# Fitting a minibinder to a bS18 acetyltransferase

How can a helix cover a surface where hydrophobic and charged groups lie side by side? Burying nonpolar side chains releases ordered water, but burying a charge is costly unless it finds a partner. A 72-residue minibinder faced this problem on the [ribosomal protein bS18]-alanine N-acetyltransferase of Betaproteobacteria. All structures and binding effects here were predicted by computer, not measured in a laboratory.

Target: MQALAFAPMREEDLDWVSAREAELHAHPWSRGNFADSLASGYDAWVLTCDGVSAGYAIVMNVLDEAHLLDIGIVAALQGRGLAMRFLDWLAEGAKARGACDFYLEVRPSNAAALRLYARSGFVEIGRRRGYYPAADGREDAIVMRRTL

Starting binder: MDEEEKKIREIRREILKGLKEMKNLSKEEQKEEYKELKELLEELEELVEEYGDDGYYFQFHIYERLLEKLEE

Structure prediction before any mutation:
Amino acid sequence: MQALAFAPMREEDLDWVSAREAELHAHPWSRGNFADSLASGYDAWVLTCDGVSAGYAIVMNVLDEAHLLDIGIVAALQGRGLAMRFLDWLAEGAKARGACDFYLEVRPSNAAALRLYARSGFVEIGRRRGYYPAADGREDAIVMRRTL
Amino acid sequence: MDEEEKKIREIRREILKGLKEMKNLSKEEQKEEYKELKELLEELEELVEEYGDDGYYFQFHIYERLLEKLEE
């Protein structure tokens, strides 16, 4: 299939990442949040596919846990299994750094992400009621875990 | 720059620093740091509720859970 490469995200990537984030997510991160992630030393990556920028991800490593804070694949390249391959690569990296579990939180309304994470070995372990703002009030956060 | 978003960023960084340093503290110092972090989390919650994006919501929830874990 395609040759994937993973590079550390840098300050010069942030305009591109922010633009893709705004196109891909109903509740996008601000550019400031991406900048903060880099400044905080989070595990931030840009994915290329056959030499073309294809996606990005942010992982927070703290204690014996890894947390997938955000992930995106360029719309034109979706549906090709790239997100799942990226997640597997991120999980292997987290395990190598000593994480025992890989966590994420996702809105129930994000059906595509739920399907992706389920296929990627994440299982629901809980919910945080009413934590996210939504157009009609509040939306729960589903907490998911993949054992490493 | 939005002053409220700047404050969210500053408080978030302070919480993260405190969490990372927690394991290097004595038990007595941990109790005091926990109280300080909990106060910062309450302030962060108010700001994120009104001005935050989903990324800051995710991080707030992570910090809250990690702090609960450290209390035990």
């Amino acid at each position: 299939m395609q040759a994937l490469a993973f590079a550390p995200m840098r300050e010069e990537d942030l305009d591109w990442v922010s633009a893709r984030e705004a196109e891909l997510h109903a509740h996008p991160w601000s550019r400031g949040n991406f900048a903060d992630s880099l400044a905080s030393g989070y595990d931030a990556w840009v994915l290329t596919c056959d030499g073309v920028s294809a996606g990005y991800a942010i992982v927070m490593n703290v204690l014996d846990e890894a947390h997938l804070l955000d992930i995106g694949i360029v719309a034109a390249l979706q549906g090709r299994g790239l997100a799942m391959r990226f997640l597997d690569w991120l999980a292997e990296g987290a395990k190598a750094r000593g994480a025992c579990d890989f966590y994420l939180e996702v809105r129930p309304s994000n059906a595509a992400a739920l399907r992706l994470y389920a296929r990627s070995g994440f299982v629901e372990i809980g919910r945080r009621r009413g934590y996210y703002p939504a157009a009609d009030g509040r939306e729960d956060a589903i907490v998911m875990r993949r054992t490493l | 720059m939005d002053e409220e978003e700047k404050k969210i960023r500053e408080i978030r960084r302070e919480i993260l620093k405190g969490l990372k340093e927690m394991k290097n503290l004595s038990k007595e110092e941990q109790k005091e740091e926990y109280k300080e972090l909990k106060e910062l989390l309450e302030e962060l919650e108010e700001l994120v509720e009104e001005y935050g994006d989903d990324g800051y919501y995710f991080q707030f929830h992570i910090y809250e859970r990690l702090l609960e874990k450290l209390e035990e």

The binder's third helix, beginning at D54, lay across target strands and loops, while its first helix met the target helix carrying N33 and D36. Each step edited the running best, initially this starting design. Edited positions always belong to the binder, and their contact partners to the target.

## Step 1: R12K+F58L

R12, in the first helix, hydrogen-bonded to target S40 and Y42, while F58, in the third, rested against E105 and Y132. In this model, R12K+F58L appeared to leave the binder better at binding the target.

K12 kept the Y42 bond and formed a salt bridge with target D36, and L58 settled against L69 and E105. The charge pair or leucine's fit may have helped. Both edits were carried forward.

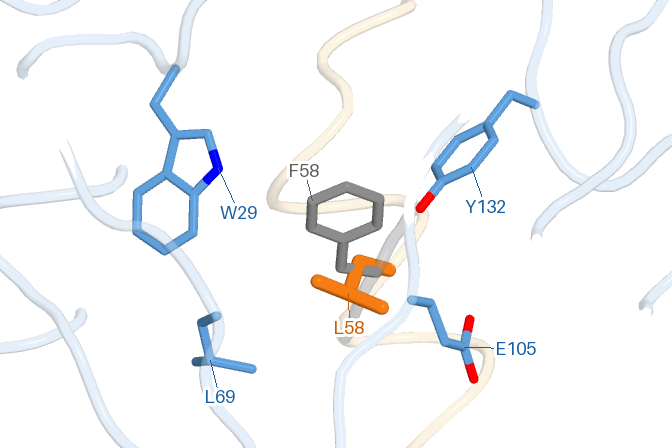
F58L near target W29, L69, E105 and Y132, with the old side chain gray, the new one orange and target residues blue. The close-ups each come from a single predicted structure, whose polar contacts are dashed; only those that persist from model to model count as bonds in the text.

## Step 2: Q59L+H61L

In the third helix, Q59 hydrogen-bonded to target N33 and Y42 and touched L69, while H61 leaned on Y131. With Q59L+H61L, predicted binding weakened sharply.

The binder could no longer be placed reliably on the target. Leucine's side chain cannot form hydrogen bonds, so polar target groups may have been left unsatisfied. The pair was dropped.

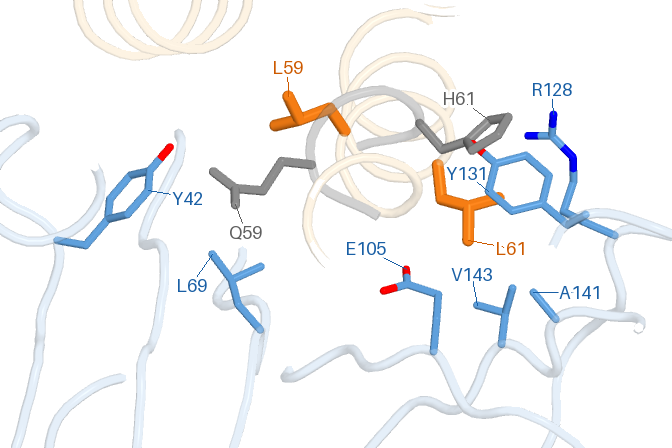
Q59L and H61L near target Y42, L69, E105, R128 and Y131.

## Step 3: D54N+Y57I

Consider D54N+Y57I. D54 formed a salt bridge with target R107 and touched H27 and Y132; Y57 lay against Y131 and P133 and hydrogen-bonded to R138. Relative to the running best, predicted affinity was raised.

N54 touched only P133, and I57 merely grazed Y131, so the contacts did not explain the gain. Both edits were kept.

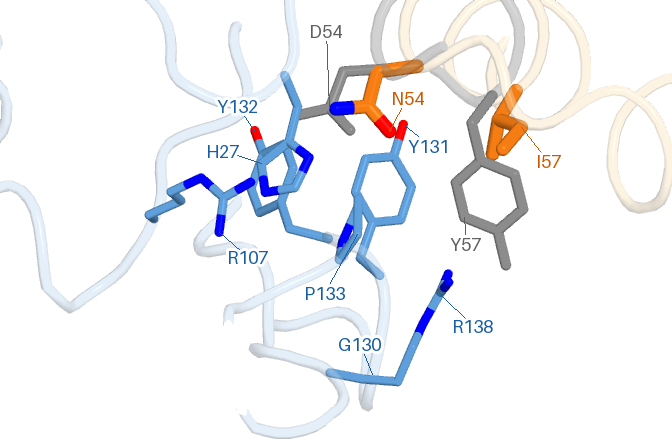
D54N and Y57I near target H27, R107, Y131, Y132, P133 and R138.

## Step 4: N54D+F60Y

N54 rested on target P133, while F60, in the third helix, had no lasting partner. For N54D+F60Y, the computed consequence was that binding worsened.

D54 regained R107, H27 and Y132, and Y60 found no steady contact. Elsewhere, binder R9 lost its salt bridge to target D36. Restoring one charge pair evidently did not guarantee a net gain, and the running best stood.

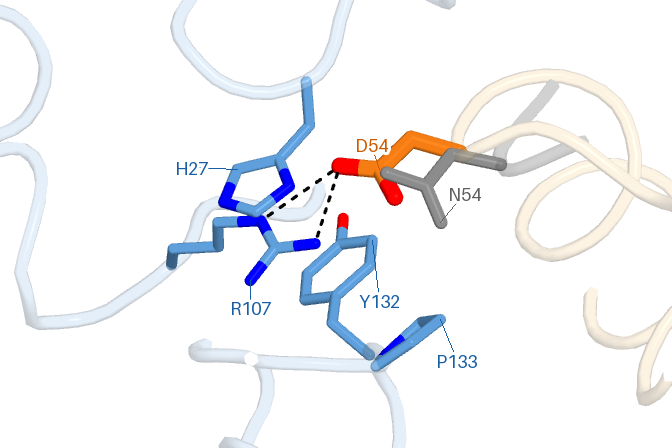
N54D beside target H27, R107, Y132 and P133.

## Step 5: R9N+N54D

R9, in the first helix, paired with target D36, and N54 touched P133. R9N+N54D was evaluated for its effect on binding, and the prediction was neutral.

N9 still touched D36 but without a salt bridge, while D54 recovered its bridge to R107. The two changes may have offset each other. Neither was adopted here.

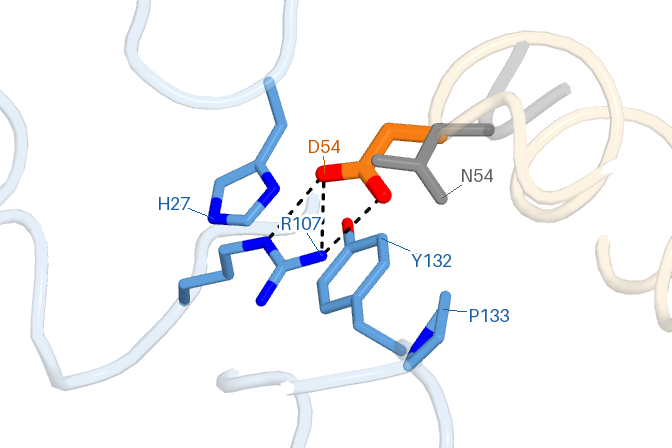
N54D near target H27, R107, Y132 and P133.

## Step 6: R9K+L19A+Y63F+L66E

R9 paired with target D36, and L19 brushed V62 and L63. In the third helix, Y63 hydrogen-bonded to target Y42 and touched M60, while L66 covered target V62 and L63. In this model, the four edits appeared to leave the binder worse at binding.

K9 lacked the salt bridge, A19 stayed peripheral, and F63 traded the hydrogen bond for contact with V62. E66 bonded to target H67 but brought a negative charge against V62 and the acidic E65, a plausible cost. The set was discarded.

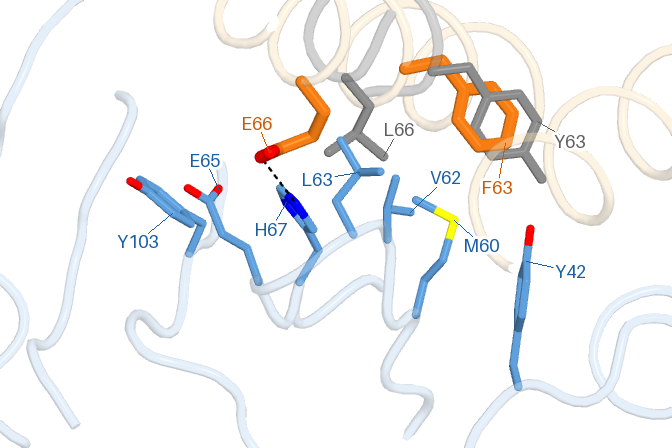
Y63F and L66E near target Y42, M60, V62, E65 and H67.

## Step 7: D53E+H61S

D53, in the loop before the third helix, hydrogen-bonded to target S30 and N33, and H61 touched Y131. With D53E+H61S, modelled binding weakened.

E53 still bonded to both partners, though no longer to the S30 backbone, and S61 still touched Y131. Such modest changes gave no clear explanation. The running best remained.

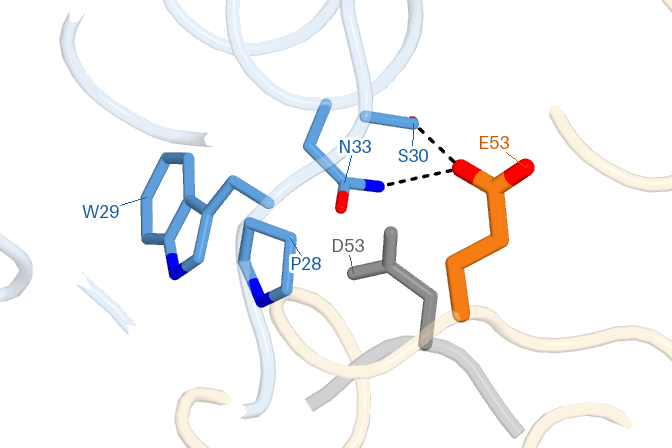
D53E near target P28, W29, S30 and N33.

## Step 8: E5L+K12T+N54V+I57L

Consider E5L+K12T+N54V+I57L. E5 hydrogen-bonded to target S30, and K12 engaged D36, S40 and Y42; N54 touched P133, and I57 grazed Y131. Predicted affinity was lowered greatly.

L5 and T12 made none of those polar bonds, V54 lay against H27 and P133, and L57 remained marginal. Stripping polar anchors from the first helix was a likely cause. None of the edits survived.

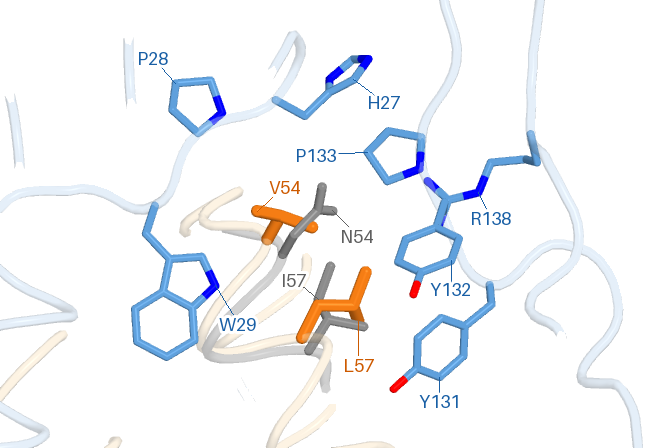
N54V and I57L near target H27, Y131, P133 and R138.

## Step 9: L16F+N54D+H61S

L16, in the first helix, only skimmed target S40, Y42 and V62; N54 touched P133, and H61 touched Y131. For L16F+N54D+H61S, the computed consequence was that binding improved.

The larger F16 reached Y42, M60 and V62, apparently filling a hydrophobic gap. D54 paired with R107, and S61 hydrogen-bonded to E105 and R128, bonds it had lacked in step 7. All three were carried forward, with the credit undivided.

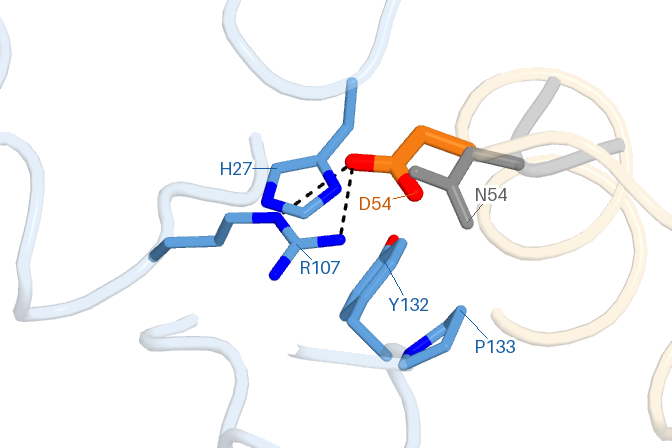
N54D among target H27, R107, Y132 and P133.

## Step 10: L66I+E72Q

L66 rested on target V62, while the terminal E72 had no steady partner. L66I+E72Q was evaluated, and the predicted effect on binding was favorable.

I66 kept the V62 contact, and Q72 remained free. Elsewhere, binder L19 reached V62 and binder K69 bonded to target Y103, though other contacts faded. A small shift in seating may have contributed. Both edits were kept.

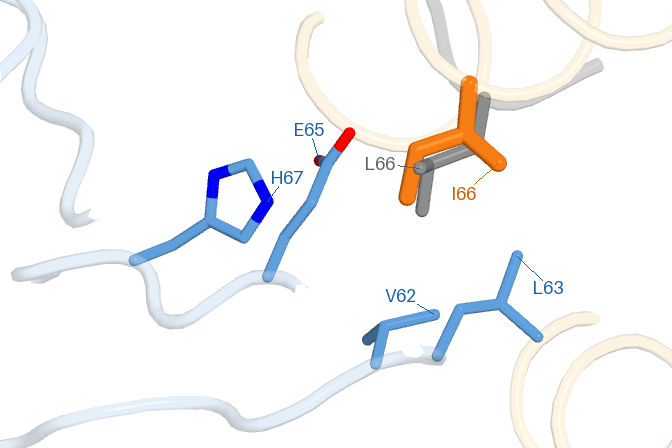
L66I near target V62, L63, E65 and H67.

## Step 11: K12Y+G55N+I66Y

K12 engaged target D36, S40 and Y42. In the third helix, G55 lay just within reach of W29 and N33, and I66 touched V62. In this model, K12Y+G55N+I66Y appeared to leave the binder much worse at binding.

Y12 held no steady contact. N55 pressed against W29 and N33, and Y66 spread over target V62 through E65, while binder F16 and L19 lost V62. Added bulk may have displaced the helices, compounding the lost salt bridge. The set was dropped.

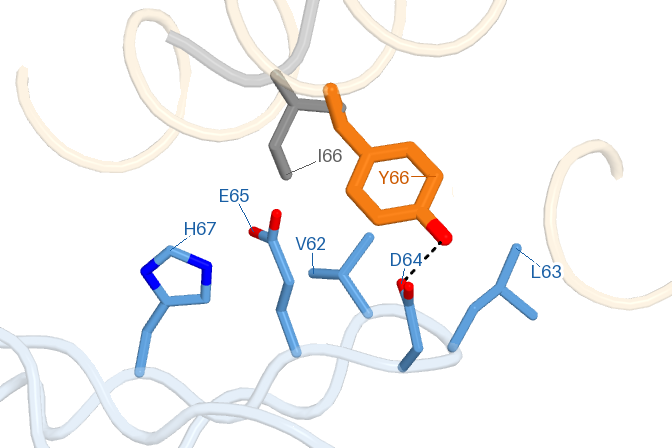
I66Y near target V62, L63, D64 and E65.

## Step 12: D54Q+R65I

D54 paired with target R107. R65, in the third helix, paired with target E105 and lay against V143 and the like-charged R128. With D54Q+R65I, predicted binding weakened steeply.

Q54 touched Y132 and P133, and I65 hardly reached R128. Both salt bridges vanished, probably outweighing any relief from repulsion between the arginines. Neither edit was kept.

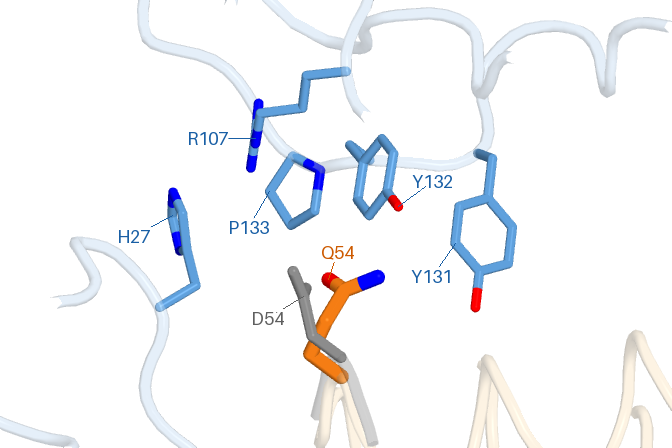
D54Q near target R107, Y132 and P133.

## Step 13: K7R+R9N+D53E+Y63F

Consider K7R+R9N+D53E+Y63F. K7 had no regular partner, R9 met target G32 and D36, D53 bonded to S30 and N33, and Y63 touched M60. Relative to the running best, predicted affinity was raised.

R7 stayed free, N9 kept D36, and F63 kept M60. E53 retained its bonds and also reached W29 and the S30 backbone, perhaps through its extra length. D53E had been part of a loss in step 7, so context seemed to matter. All four were carried forward.

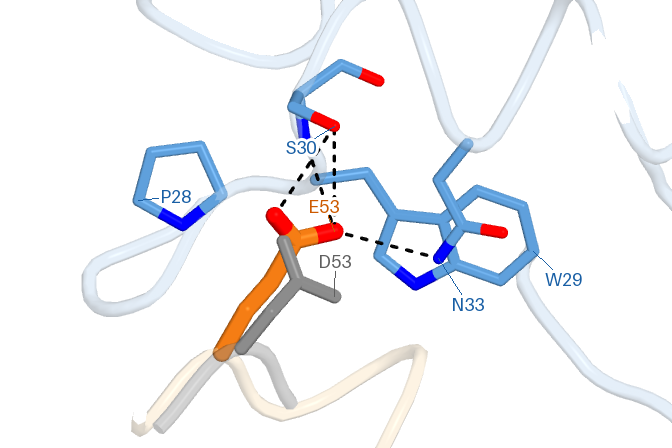
D53E beside target W29, S30 and N33.

## Step 14: E5D+D54S+R65M

E5 bonded to target S30, while D54 and R65 formed salt bridges with R107 and E105, respectively. For E5D+D54S+R65M, the computed consequence was that binding worsened greatly.

The shorter D5 lost S30, S54 bonded only to the H27 backbone, and M65 made glancing contacts. As in step 12, losing both charge pairs was a likely cause. The edits were discarded.

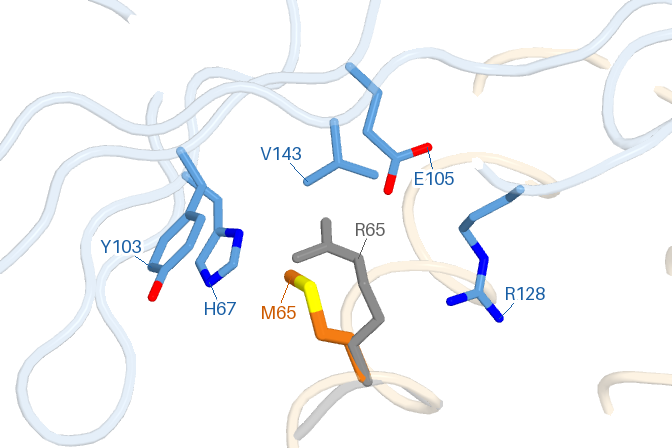
R65M near target H67, Y103, E105, R128 and V143.

## Step 15: L58S+E64Y

L58 sat against target L69 and E105. E64, further along the third helix, paired with R128 and hydrogen-bonded to Y131. L58S+E64Y was evaluated, and the predicted effect on binding was unfavorable.

S58 scarcely reached its neighbors, and Y64 found no lasting partner. Lost hydrophobic contact, the lost charge pair or both could have been responsible. The running best stood.

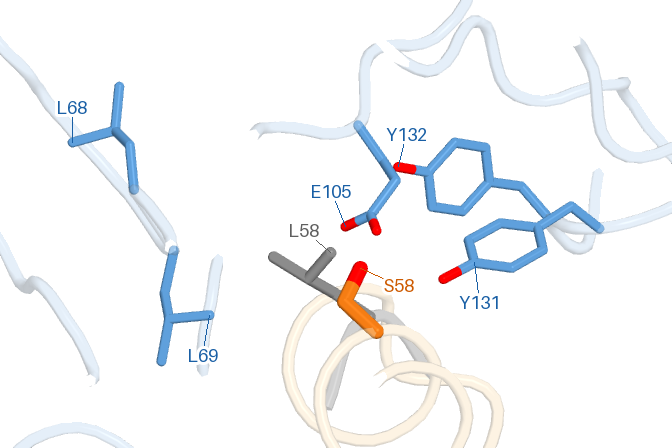
L58S near target L69, E105, Y131 and Y132.

## Step 16: D54E+G55T+I57V+E64L

D54 paired with target R107, G55 skirted W29 and N33, I57 lay along Y131, Y132 and P133, and E64 held R128 and Y131. In this model, the four edits appeared to leave the binder far worse at binding.

E54 switched to target R138, T55 met W29 and N33, V57 only grazed Y131, and L64 lost both partners. The new contacts apparently could not replace the old anchors. The set was dropped.

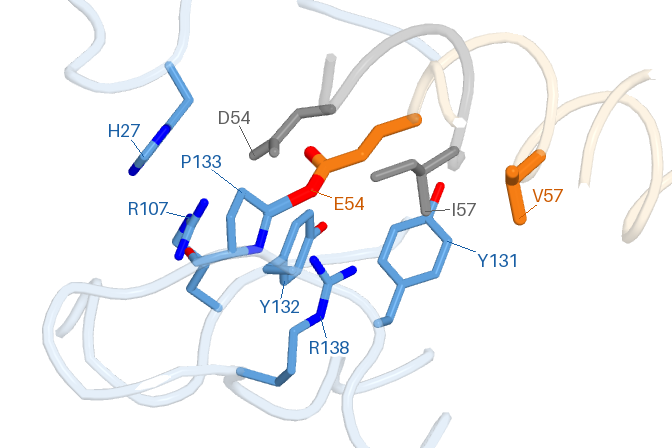
D54E and I57V near target R107, Y131, Y132, P133 and R138.

## Step 17: K12R+E14Q+E49K+L58I

K12 paired with target D36, and L58 touched L69 and E105. E14 and E49, in the first and second helices, had no steady partners. With these four edits, predicted binding held about steady.

R12 kept the salt bridge and added bonds to N33 and S37, while I58 kept leucine's contacts. Q14 stayed free, and K49 just brushed R138. Preserving the chemistry at 12 and 58 probably explained the tie, and the running best remained.

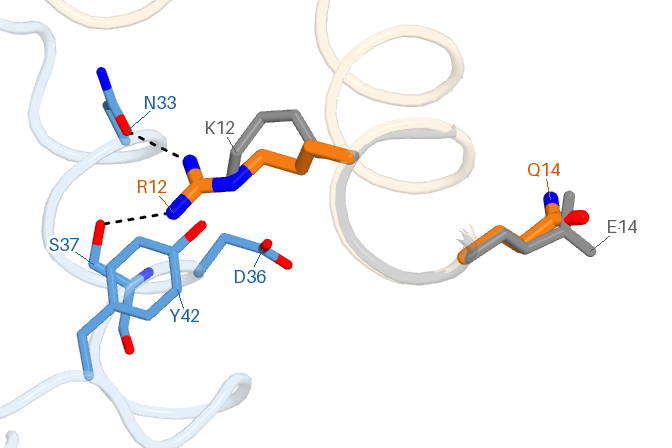
K12R and E14Q, with target N33, D36, S37 and Y42.

## Step 18: R13H+F63S+E68S

Consider R13H+F63S+E68S. R13, in the first helix, paired with target D36; in the third, F63 rested on M60 and E68 paired with R128. Predicted affinity was lowered sharply.

H13 only brushed A39 and S40, S63 hardly reached M60, and S68 had no steady partner. Losing charge pairs and hydrophobic cover together probably drove the fall. None was kept.

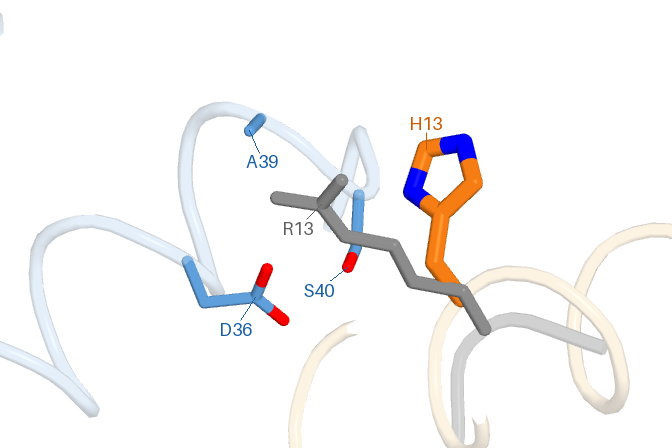
R13H near target D36, A39 and S40.

## What the target wants from a binder

The best design came from step 13, with a confidently modelled interface and much better predicted binding than the start.

Final binder: MDEEEKRINEIKREIFKGLKEMKNLSKEEQKEEYKELKELLEELEELVEEYGEDGYILQFSIFERILEKLEQ

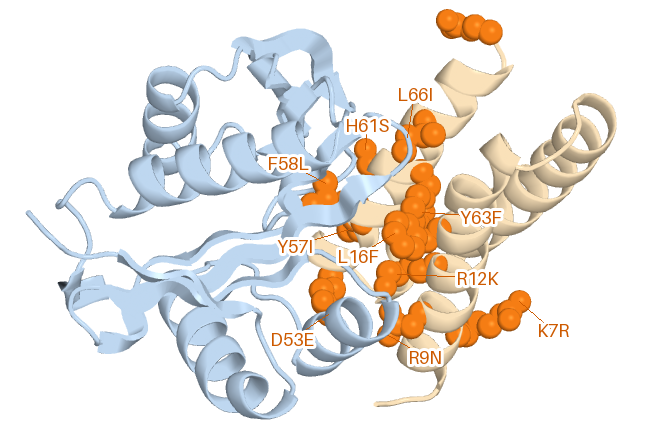
The final complex, with the target pale blue, the binder pale orange and side chains that differ from the start as orange spheres.

Because edits always came in groups, individual preferences remained inferences. The predictions favored complementary charges: basic binder residues at 12 and 13 for target D36, aspartate at 54 for R107, glutamates at 64 and 68 for R128, and arginine at 65 for E105. Asparagine was also tolerated at 54 in an earlier design.

They favored hydrophobic side chains in between: binder F16, L19, F63 and I66 on the patch formed by target Y42, M60 and V62, I57 along Y131 to P133, and leucine or isoleucine at 58 against L69. Hydrogen bonds completed the interface, from binder E5 and E53 to target S30, Q59 to N33 and Y42, and S61 to E105.

The predictions disfavored combinations that removed several polar anchors, put leucine at both 59 and 61, enlarged G55, placed glutamate or tyrosine at 66, or shrank 58 or 63 to serine.